The target is Immunity protein 50 from Streptomyces, and the sequence used here may represent a single domain of that protein.

Target sequence: MSWTSLLRNPEGITSVYQGNPPDLVGVQLHEVVLRTDGQTLTLRLDLARYPEQPPRKWAVQRFNTTQVEISFSGIKEIALEGFGTDIRADVSLTSENGVTLDVTSSEARIRAVADTVFISKLTAYANEV

The binder was a 70-residue minibinder that began as: DINPSLSDLELVQKAKDAGHKARVVLDSKGRIRFEVEYEGRTRIFTREELEGYLIYFAIRGEPYYPDENQ

Here is the predicted structure of the unmutated complex.
């Protein structure tokens, strides 16, 4: 079962990947944003694989990297441990009375329990490395 | 009385920037929802649904209607 099946709004990412999205293993985590007024947590990360048949707007710009913002609403629990400047992580999403997030890396760990998970941004760019 | 957050108003503006008519409304339980019209069709969205709809619209150049798009 793909992590995208847990999303409240999977249509954009499934469209980009023709129903075969990458897993969240070894992803580059760029940003973690916690907002108390909405009880939300947002992860901005690069997906492990660029789509084989990218949207035309991405293809003509010769992008090679997909970036997503994954947002969790109704945060009930959160723990953040560690800190780093180059976080490559494994992101686990499980569905047990809501959504449990578990981000593991060598430098940081994030665990959260939320009501729902959804994608709040899906973009692409050219990463030269 | 509707008391939308700044982020709710920003989402409304994103919909308008994408050529839709949009406003904040309340559902029957008083929760913030988004009334959005495009090409004569009006839908009520949750925040998550509208975020996903606008992502799809930006990628595909067309509206997503889950009951009709399978």
């Amino acid at each position: 079962m793909s992590w995208t099946s847990l999303l409240r709004n999977p249509e954009g990412i499934t469209s980009v990947y023709q129903g075969n999205p990458p897993d969240l293993v070894g992803v580059q985590l760029h940003e973690v944003v916690l907002r108390t007024d909405g009880q939300t947590l947002t992860l901005r990360l690069d997906l492990a694989r660029y789509p084989e048949q990218p949207p035309r707007k991405w293809a003509v710009q010769r992008f090679n990297t997909t970036q997503v913002e994954i947002s969790f609403s109704g945060i009930k629990e959160i723990a953040l441990e560690g800190f780093g400047t180059d976080i490559r992580a494994d992101v686990s999403l499980t569905s047990e009375n809501g959504v449990t997030l578990d981000v593991t890396s060598s430098e940081a760990r994030i665990r959260a329990v939320a009501d729902t998970v959804f994608i709040s941004k899906l973009t692409a760019y050219a990463n030269e490395v | 009385d509707i008391n939308p957050s700044l982020s709710d108003l920003e989402l409304v503006q994103k919909a308008k920037d994408a050529g839709h008519k949009a406003r904040v409304v309340l559902d029957s339980k008083g929760r913030i929802r988004f009334e959005v019209e495009y090409e004569g069709r009006t839908r009520i969205f949750t925040r998550e649904e509208l975020e996903g709809y606008l992502i799809y619209f930006a990628i595909r150049g067309e509206p997503y209607y889950p009951d009709e798009n399978q």

The site brought together several parts of the target. Helices supplied E11, G12, S15 and V16, along with K57 and W58. Strands supplied R35, T40, S73, T116 and the run from F118 to L122, while loops added R8, N9, D37 and P55. All the structures and binding outcomes described here were computed, with none measured in a laboratory. Each mutant carried one replacement and was compared with the baseline, meaning the best design up to that point.

The first mutant, G52A, ranked lower than the starting design. The replacement added a methyl group in the binder's second helix, where alanine would ordinarily be a better helix former than glycine. Neither design could be placed reliably on the target, however, so there were no trustworthy contacts to explain the drop.

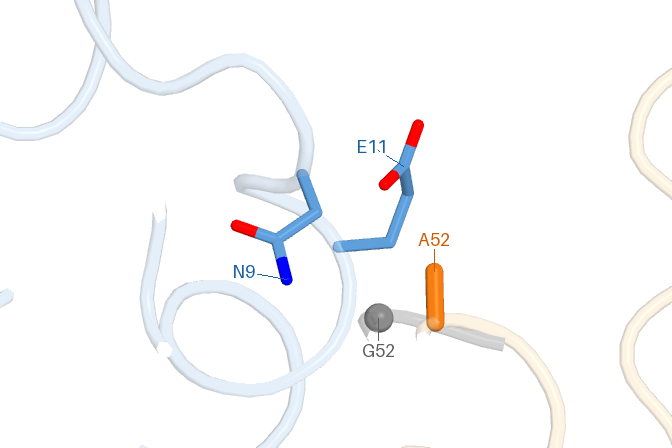
G52A is shown with target residues N9 and E11, with the old side chain in gray, the new one in orange and the target's residues in blue. Throughout, dashed lines are the polar contacts of just the one model drawn; the text counts only contacts that most of the models share.

I59S, farther along the same helix, was also computed to be unfavorable. It exchanged a branched hydrocarbon side chain for a small polar one. The loss of hydrophobic surface may have mattered, but the binder's position was uncertain both before and after.

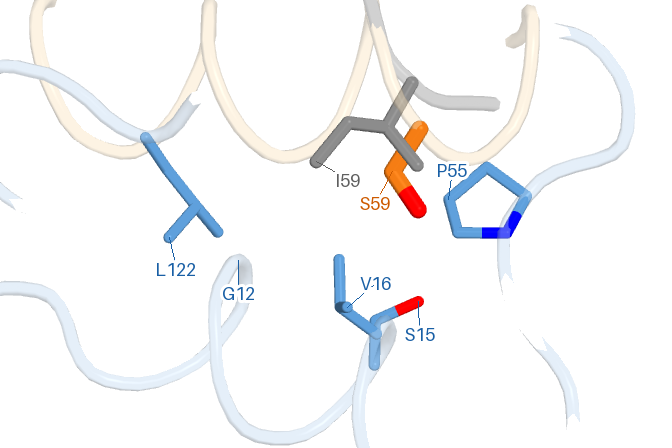
The binder's I59S replacement appears with target residues G12, S15, V16, P55 and L122.

Y53R ranked far higher than the starting design and became the baseline. With arginine in place of tyrosine in the second helix, the binder took up a well-defined position on the target, and R53 made light contact with the target's E11. A positive side chain near a negative glutamate suggests a helpful electrostatic attraction, although so slight a contact hardly accounts for the size of the gain.

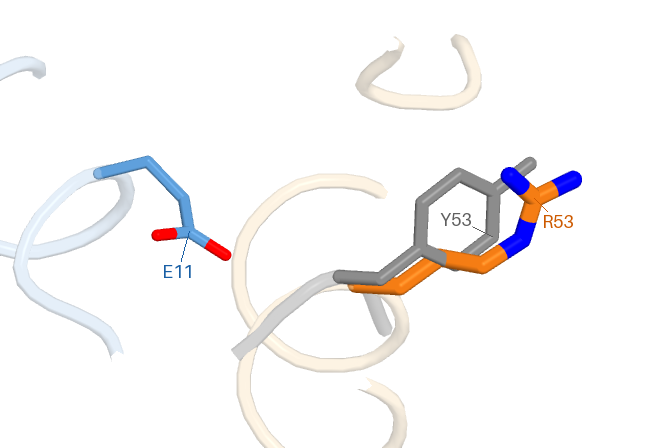
Y53R is shown beside the target's E11.

I55W, made on this new baseline, was predicted to bind much more weakly. From the binder's second helix, I55 had rested against the target strand at I119, S120, K121 and L122. With tryptophan there, the model no longer settled on a reliable complex. The large, flat ring system probably fitted poorly where the more compact isoleucine had sat.

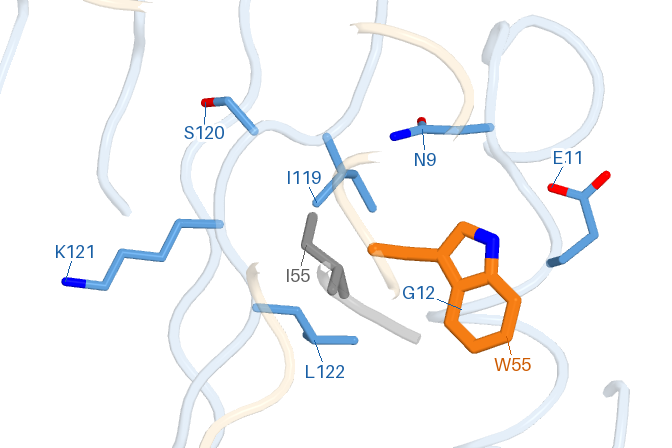
I55W is shown among target residues N9, E11, G12 and I119 through L122.

G52Y ranked far lower as well. In the baseline, the binder's G52 just brushed the target's N9 and E11, whereas the tyrosine mutant had no dependable placement. Glycine has only a hydrogen for a side chain, and it may have let the helix approach the target more closely than an aromatic ring could.

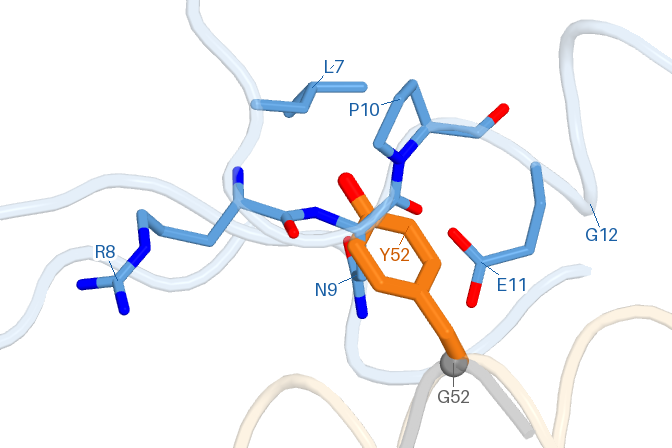
G52Y is laid onto the earlier design's pose, with target residues L7 through G12 drawn.

Shortening an acidic side chain with E48D was computed to be strongly unfavorable. The binder's E48, in the second helix, had lain against the target's R8 and F118 and formed a backbone hydrogen bond with N9. Aspartate kept the negative charge, yet the binding arrangement became uncertain. Since it is one methylene group shorter, the likely lesson is that charge was not enough without glutamate's reach.

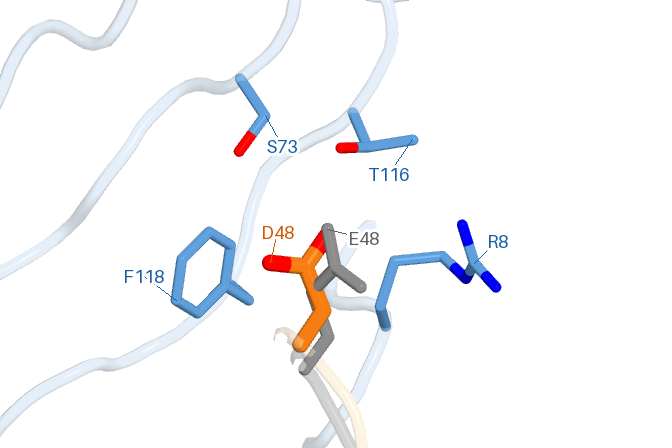
E48D is overlaid on the earlier design's pose near target residues R8, S73, T116 and F118.

At the same position, E48L ranked far below the baseline and gave no convincing complex. Leucine could in principle have leaned on the target's F118, but its side chain can neither accept a hydrogen bond nor complement the positive charge of the target's R8. Taken together, the two mutants suggest that this spot needed both length and a polar, acidic tip.

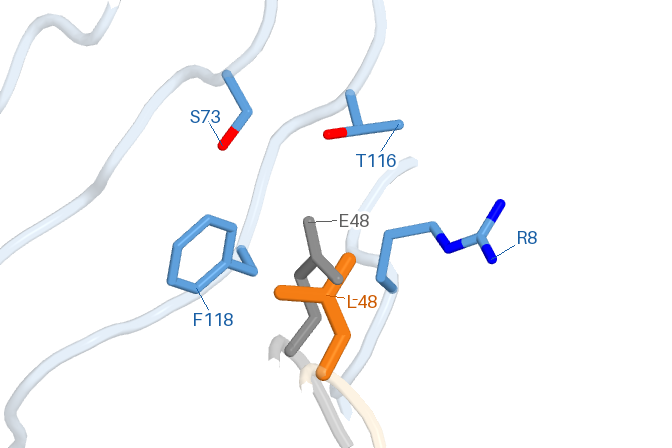
E48L is shown with the target's R8, S73, T116 and F118.

K14L, in the binder's first helix, was predicted to bind far more weakly. The lysine had only grazed the target's S120, but without it the binder could not be positioned with confidence. That small contact does not explain such a large loss.

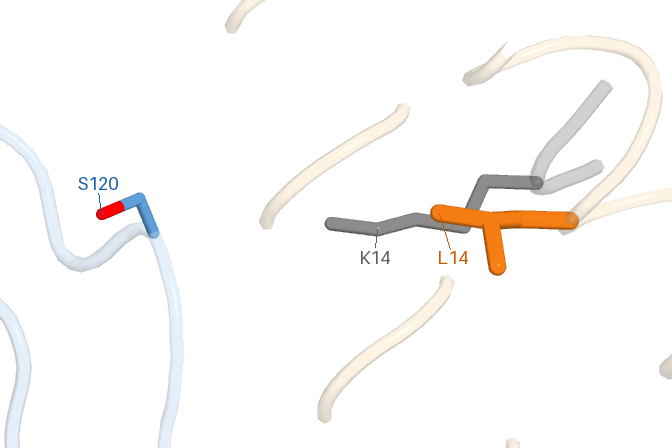
K14L appears next to target residue S120.

With K14Y, the design again ranked much lower and lacked a settled position. Tyrosine's hydroxyl group could in principle have partnered the target's S120, but it offered no rescue. Both replacements removed a positive charge and a flexible chain, so one of those properties may have mattered, perhaps within the binder itself.

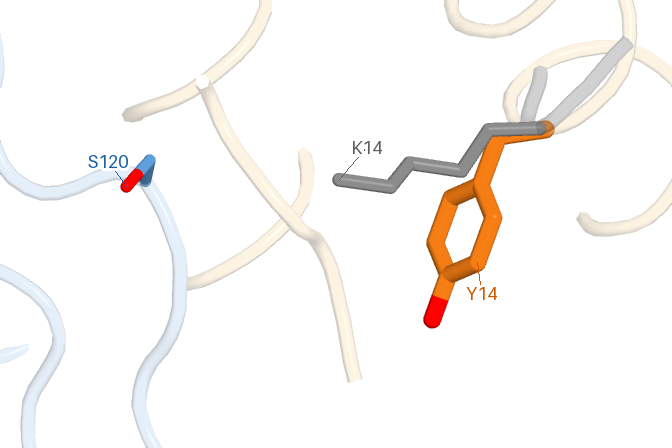
K14Y is superimposed on the earlier design's pose, alongside the target's S120.

G52K proved highly unfavorable in the calculations. A lysine near the target's E11 might seem a natural charge pairing, but glycine's light contacts with N9 and E11 gave way to an unreliable complex. Alanine, tyrosine and lysine had now all ranked below glycine despite their different chemistries, which points to a shortage of room at binder position 52.

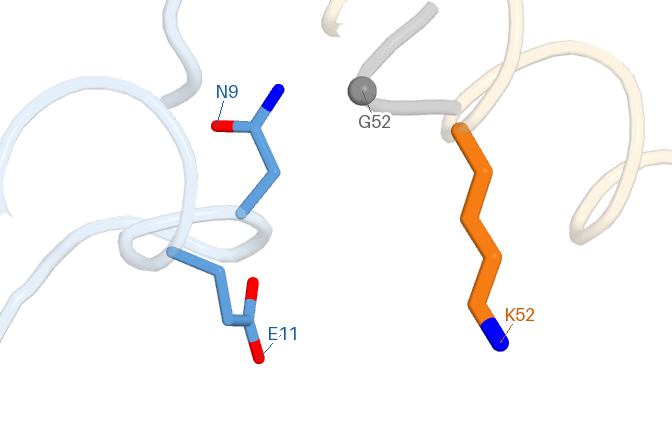
G52K is shown with N9 and E11 of the target.

E51M ranked about level with the baseline and was not carried forward. The binder's E51, in the second helix, had skimmed the target's N9, F118, I119 and S120, while methionine made fuller contact with F118. Elsewhere, the binder's R53 gained a salt bridge and a backbone hydrogen bond with the target's E11, and its Y56 came against the target's G12. On the other side of the balance, the binder's I55 and I59 lost their packing with the target's K121 and G12, respectively. These gains and losses may simply have canceled out.

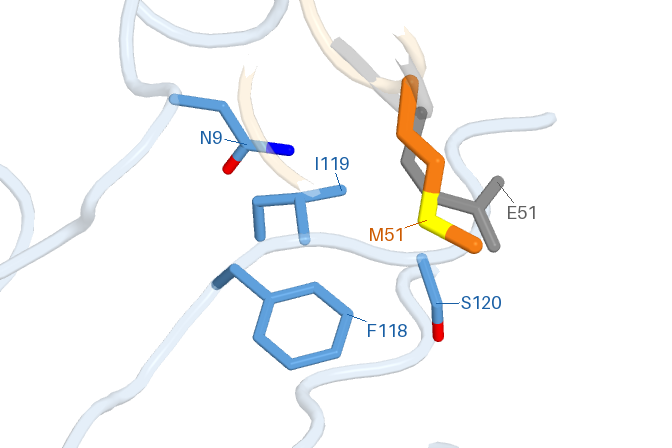
E51M is shown with target residues N9, F118, I119 and S120.

Predicted binding was much weaker with I55Q. The isoleucine had covered the target strand from I119 to L122, and the glutamine mutant found no clear seat there. Glutamine is much nearer to isoleucine in size than tryptophan is, but it ends in a polar amide that is costly to bury without hydrogen-bond partners. Binder position 55 therefore seemed to need a side chain that was both hydrophobic and moderate in size.

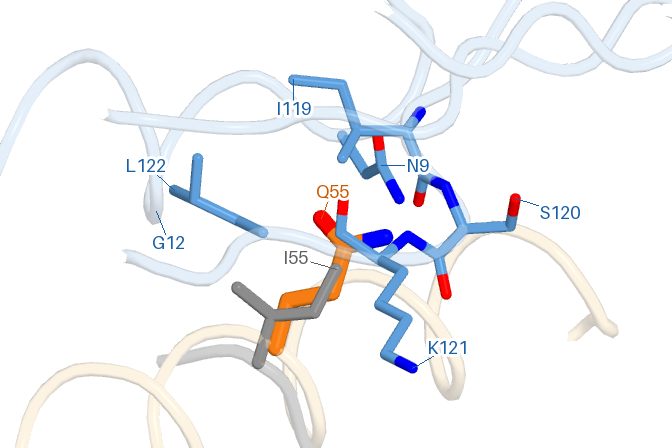
I55Q is laid onto the earlier design's pose among target residues N9, G12 and I119 through L122.

Y56H fell far down the ranking. The binder's Y56, in the second helix, had lain across E11 and S15 on a target helix, and with histidine the model of the complex was no longer dependable. The smaller, more polar ring may have been unable to cover the same surface, even though it too is aromatic.

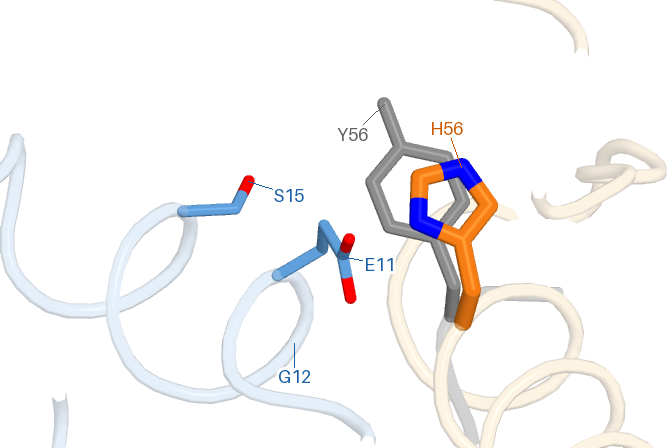
Y56H appears with the target's E11, G12 and S15.

R60F was predicted to bind more tightly, and it joined Y53R in the baseline. Toward the end of the binder's second helix, arginine had made only glancing contact with the target's S15. Phenylalanine settled against S15, V16 and P55, and the binder's neighboring I59 picked up the target's W58 while losing G12. Valine and proline offer a largely nonpolar surface, which plausibly suited an aromatic ring better than a charged side chain that prefers water.

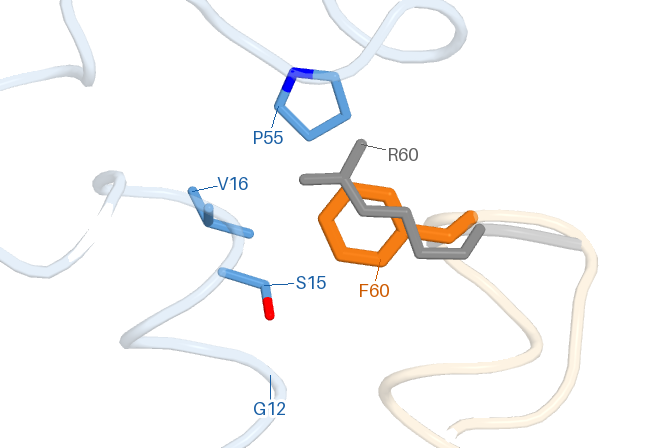
R60F is shown with target residues G12, S15, V16 and P55.

Next door, I59V ranked far lower than the updated baseline. The binder's I59 had fitted against the target's V16, P55, W58 and L122. Valine, smaller by one carbon, kept P55, W58 and L122 but no longer reached V16. The replacement probably left this hydrophobic patch incompletely filled, a reading that also fits the earlier drop with the still smaller serine.

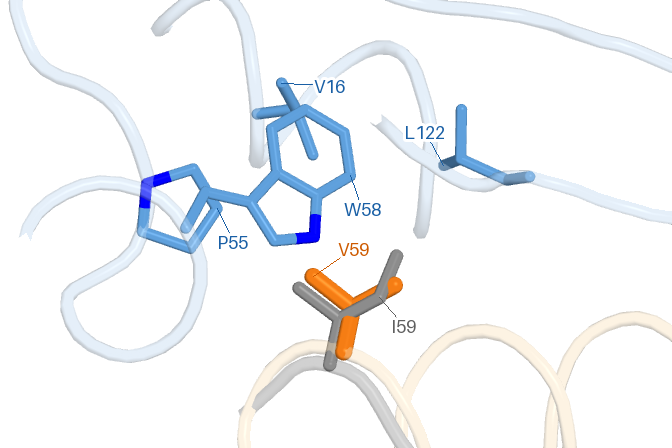
I59V is shown among the target's V16, P55, W58 and L122.

Y64H, in the loop after the binder's second helix, was computed to be very unfavorable. The tyrosine had rested on the target's E11, and the histidine mutant could not be placed with any certainty. As at binder position 56, the larger ring may have provided coverage that histidine could not match.

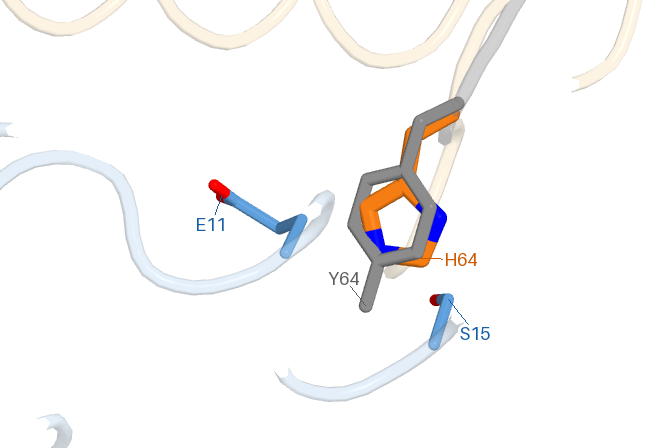
Y64H is shown near target residues E11 and S15.

R53Y, which restored the starting residue with F60 now present, ranked lower, so arginine stayed. R53 had been in slight contact with the target's E11, and the tyrosine mutant formed a backbone hydrogen bond with that residue. This time the complex remained well defined with tyrosine, perhaps because F60 helped to anchor it. Arginine was preferred in both backgrounds, consistent with a benefit from positive charge near E11.

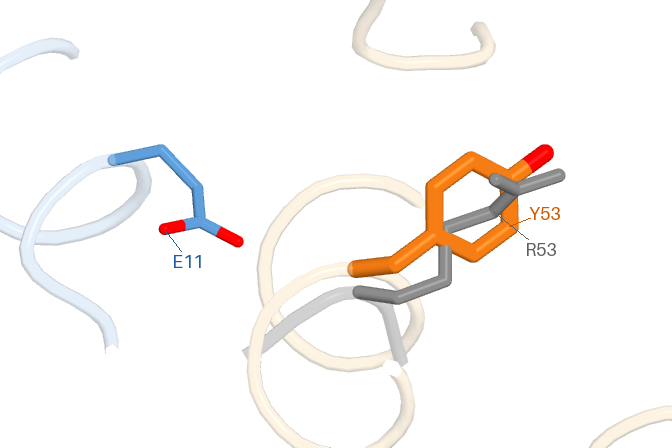
R53Y appears beside E11 of the target.

E51Y was computed to be favorable and was kept. In this baseline, the binder's E51 already lay against the target's F118, and tyrosine extended that packing to S120. The binder's S7 also gained a backbone hydrogen bond with the target's D37, and its R53 formed a salt bridge with the target's E11. Methionine had earlier given F118 packing and the same salt bridge without a gain, so the ring's broader coverage or the new bond to D37 may have made the difference. That comparison is imperfect, because methionine was tried before F60 was in place.

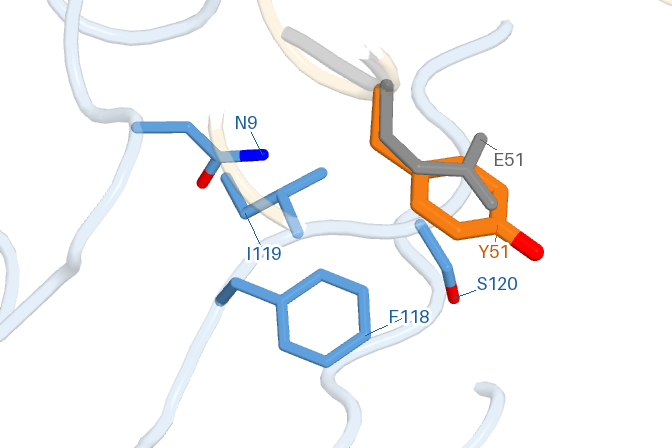
E51Y is shown with the target's N9, F118, I119 and S120.

The best design overall combined Y53R, R60F and E51Y. It ranked far higher than the starting design, and its interface was predicted with confidence.

Final sequence: DINPSLSDLELVQKAKDAGHKARVVLDSKGRIRFEVEYEGRTRIFTREELYGRLIYFAIFGEPYYPDENQ

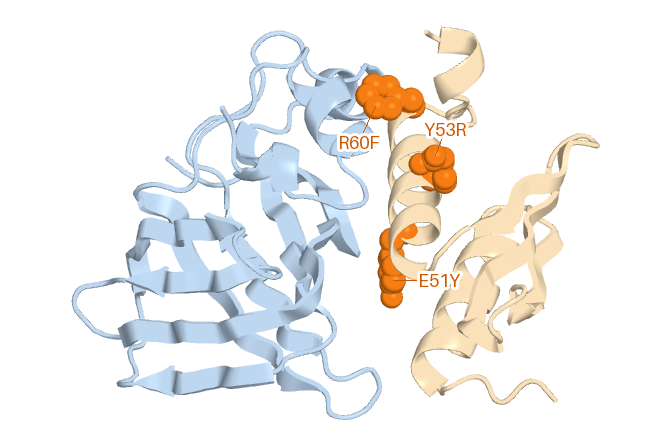
The whole final complex is shown with the target in pale blue, the binder in pale orange and the side chains that differ from the start as orange spheres.

Against this target, the predictions favored a binder whose second helix carried most of the interface through well-fitted nonpolar side chains. Isoleucine suited binder position 55, against the target strand from I119 to L122, and position 59, among the target's V16, P55, W58 and L122. Aromatic rings surrounded that core, with the binder's Y51 on the target's F118 and S120, Y56 on E11 and S15, F60 on S15, V16 and P55, and the loop residue Y64 on E11.

The favored polar residues were an arginine at binder position 53, paired with the target's E11, and a glutamate at 48, which in the final model lay against the target's R8 and F118 and hydrogen-bonded with N9 and T116. Lysine was preferred at binder position 14 for reasons the contacts left unclear. The final model also showed a salt bridge from the binder's E10 to the target's R35, a hydrogen bond from its R47 to the target's S73, and backbone hydrogen bonds from its S7 and A58 to the target's D37 and K57, though no mutant tested those positions.

The predictions argued against replacing glycine at binder position 52, putting a very bulky or polar residue at 55, shrinking 59, or exchanging the tyrosines at 56 and 64 for histidine. They also disfavored shortening the glutamate at 48 or giving up the charge at 14, 48 or 53. Even conservative replacements such as E48D and I59V carried large computed penalties, so the favored side chains were those that matched the target in length and shape as well as in chemistry.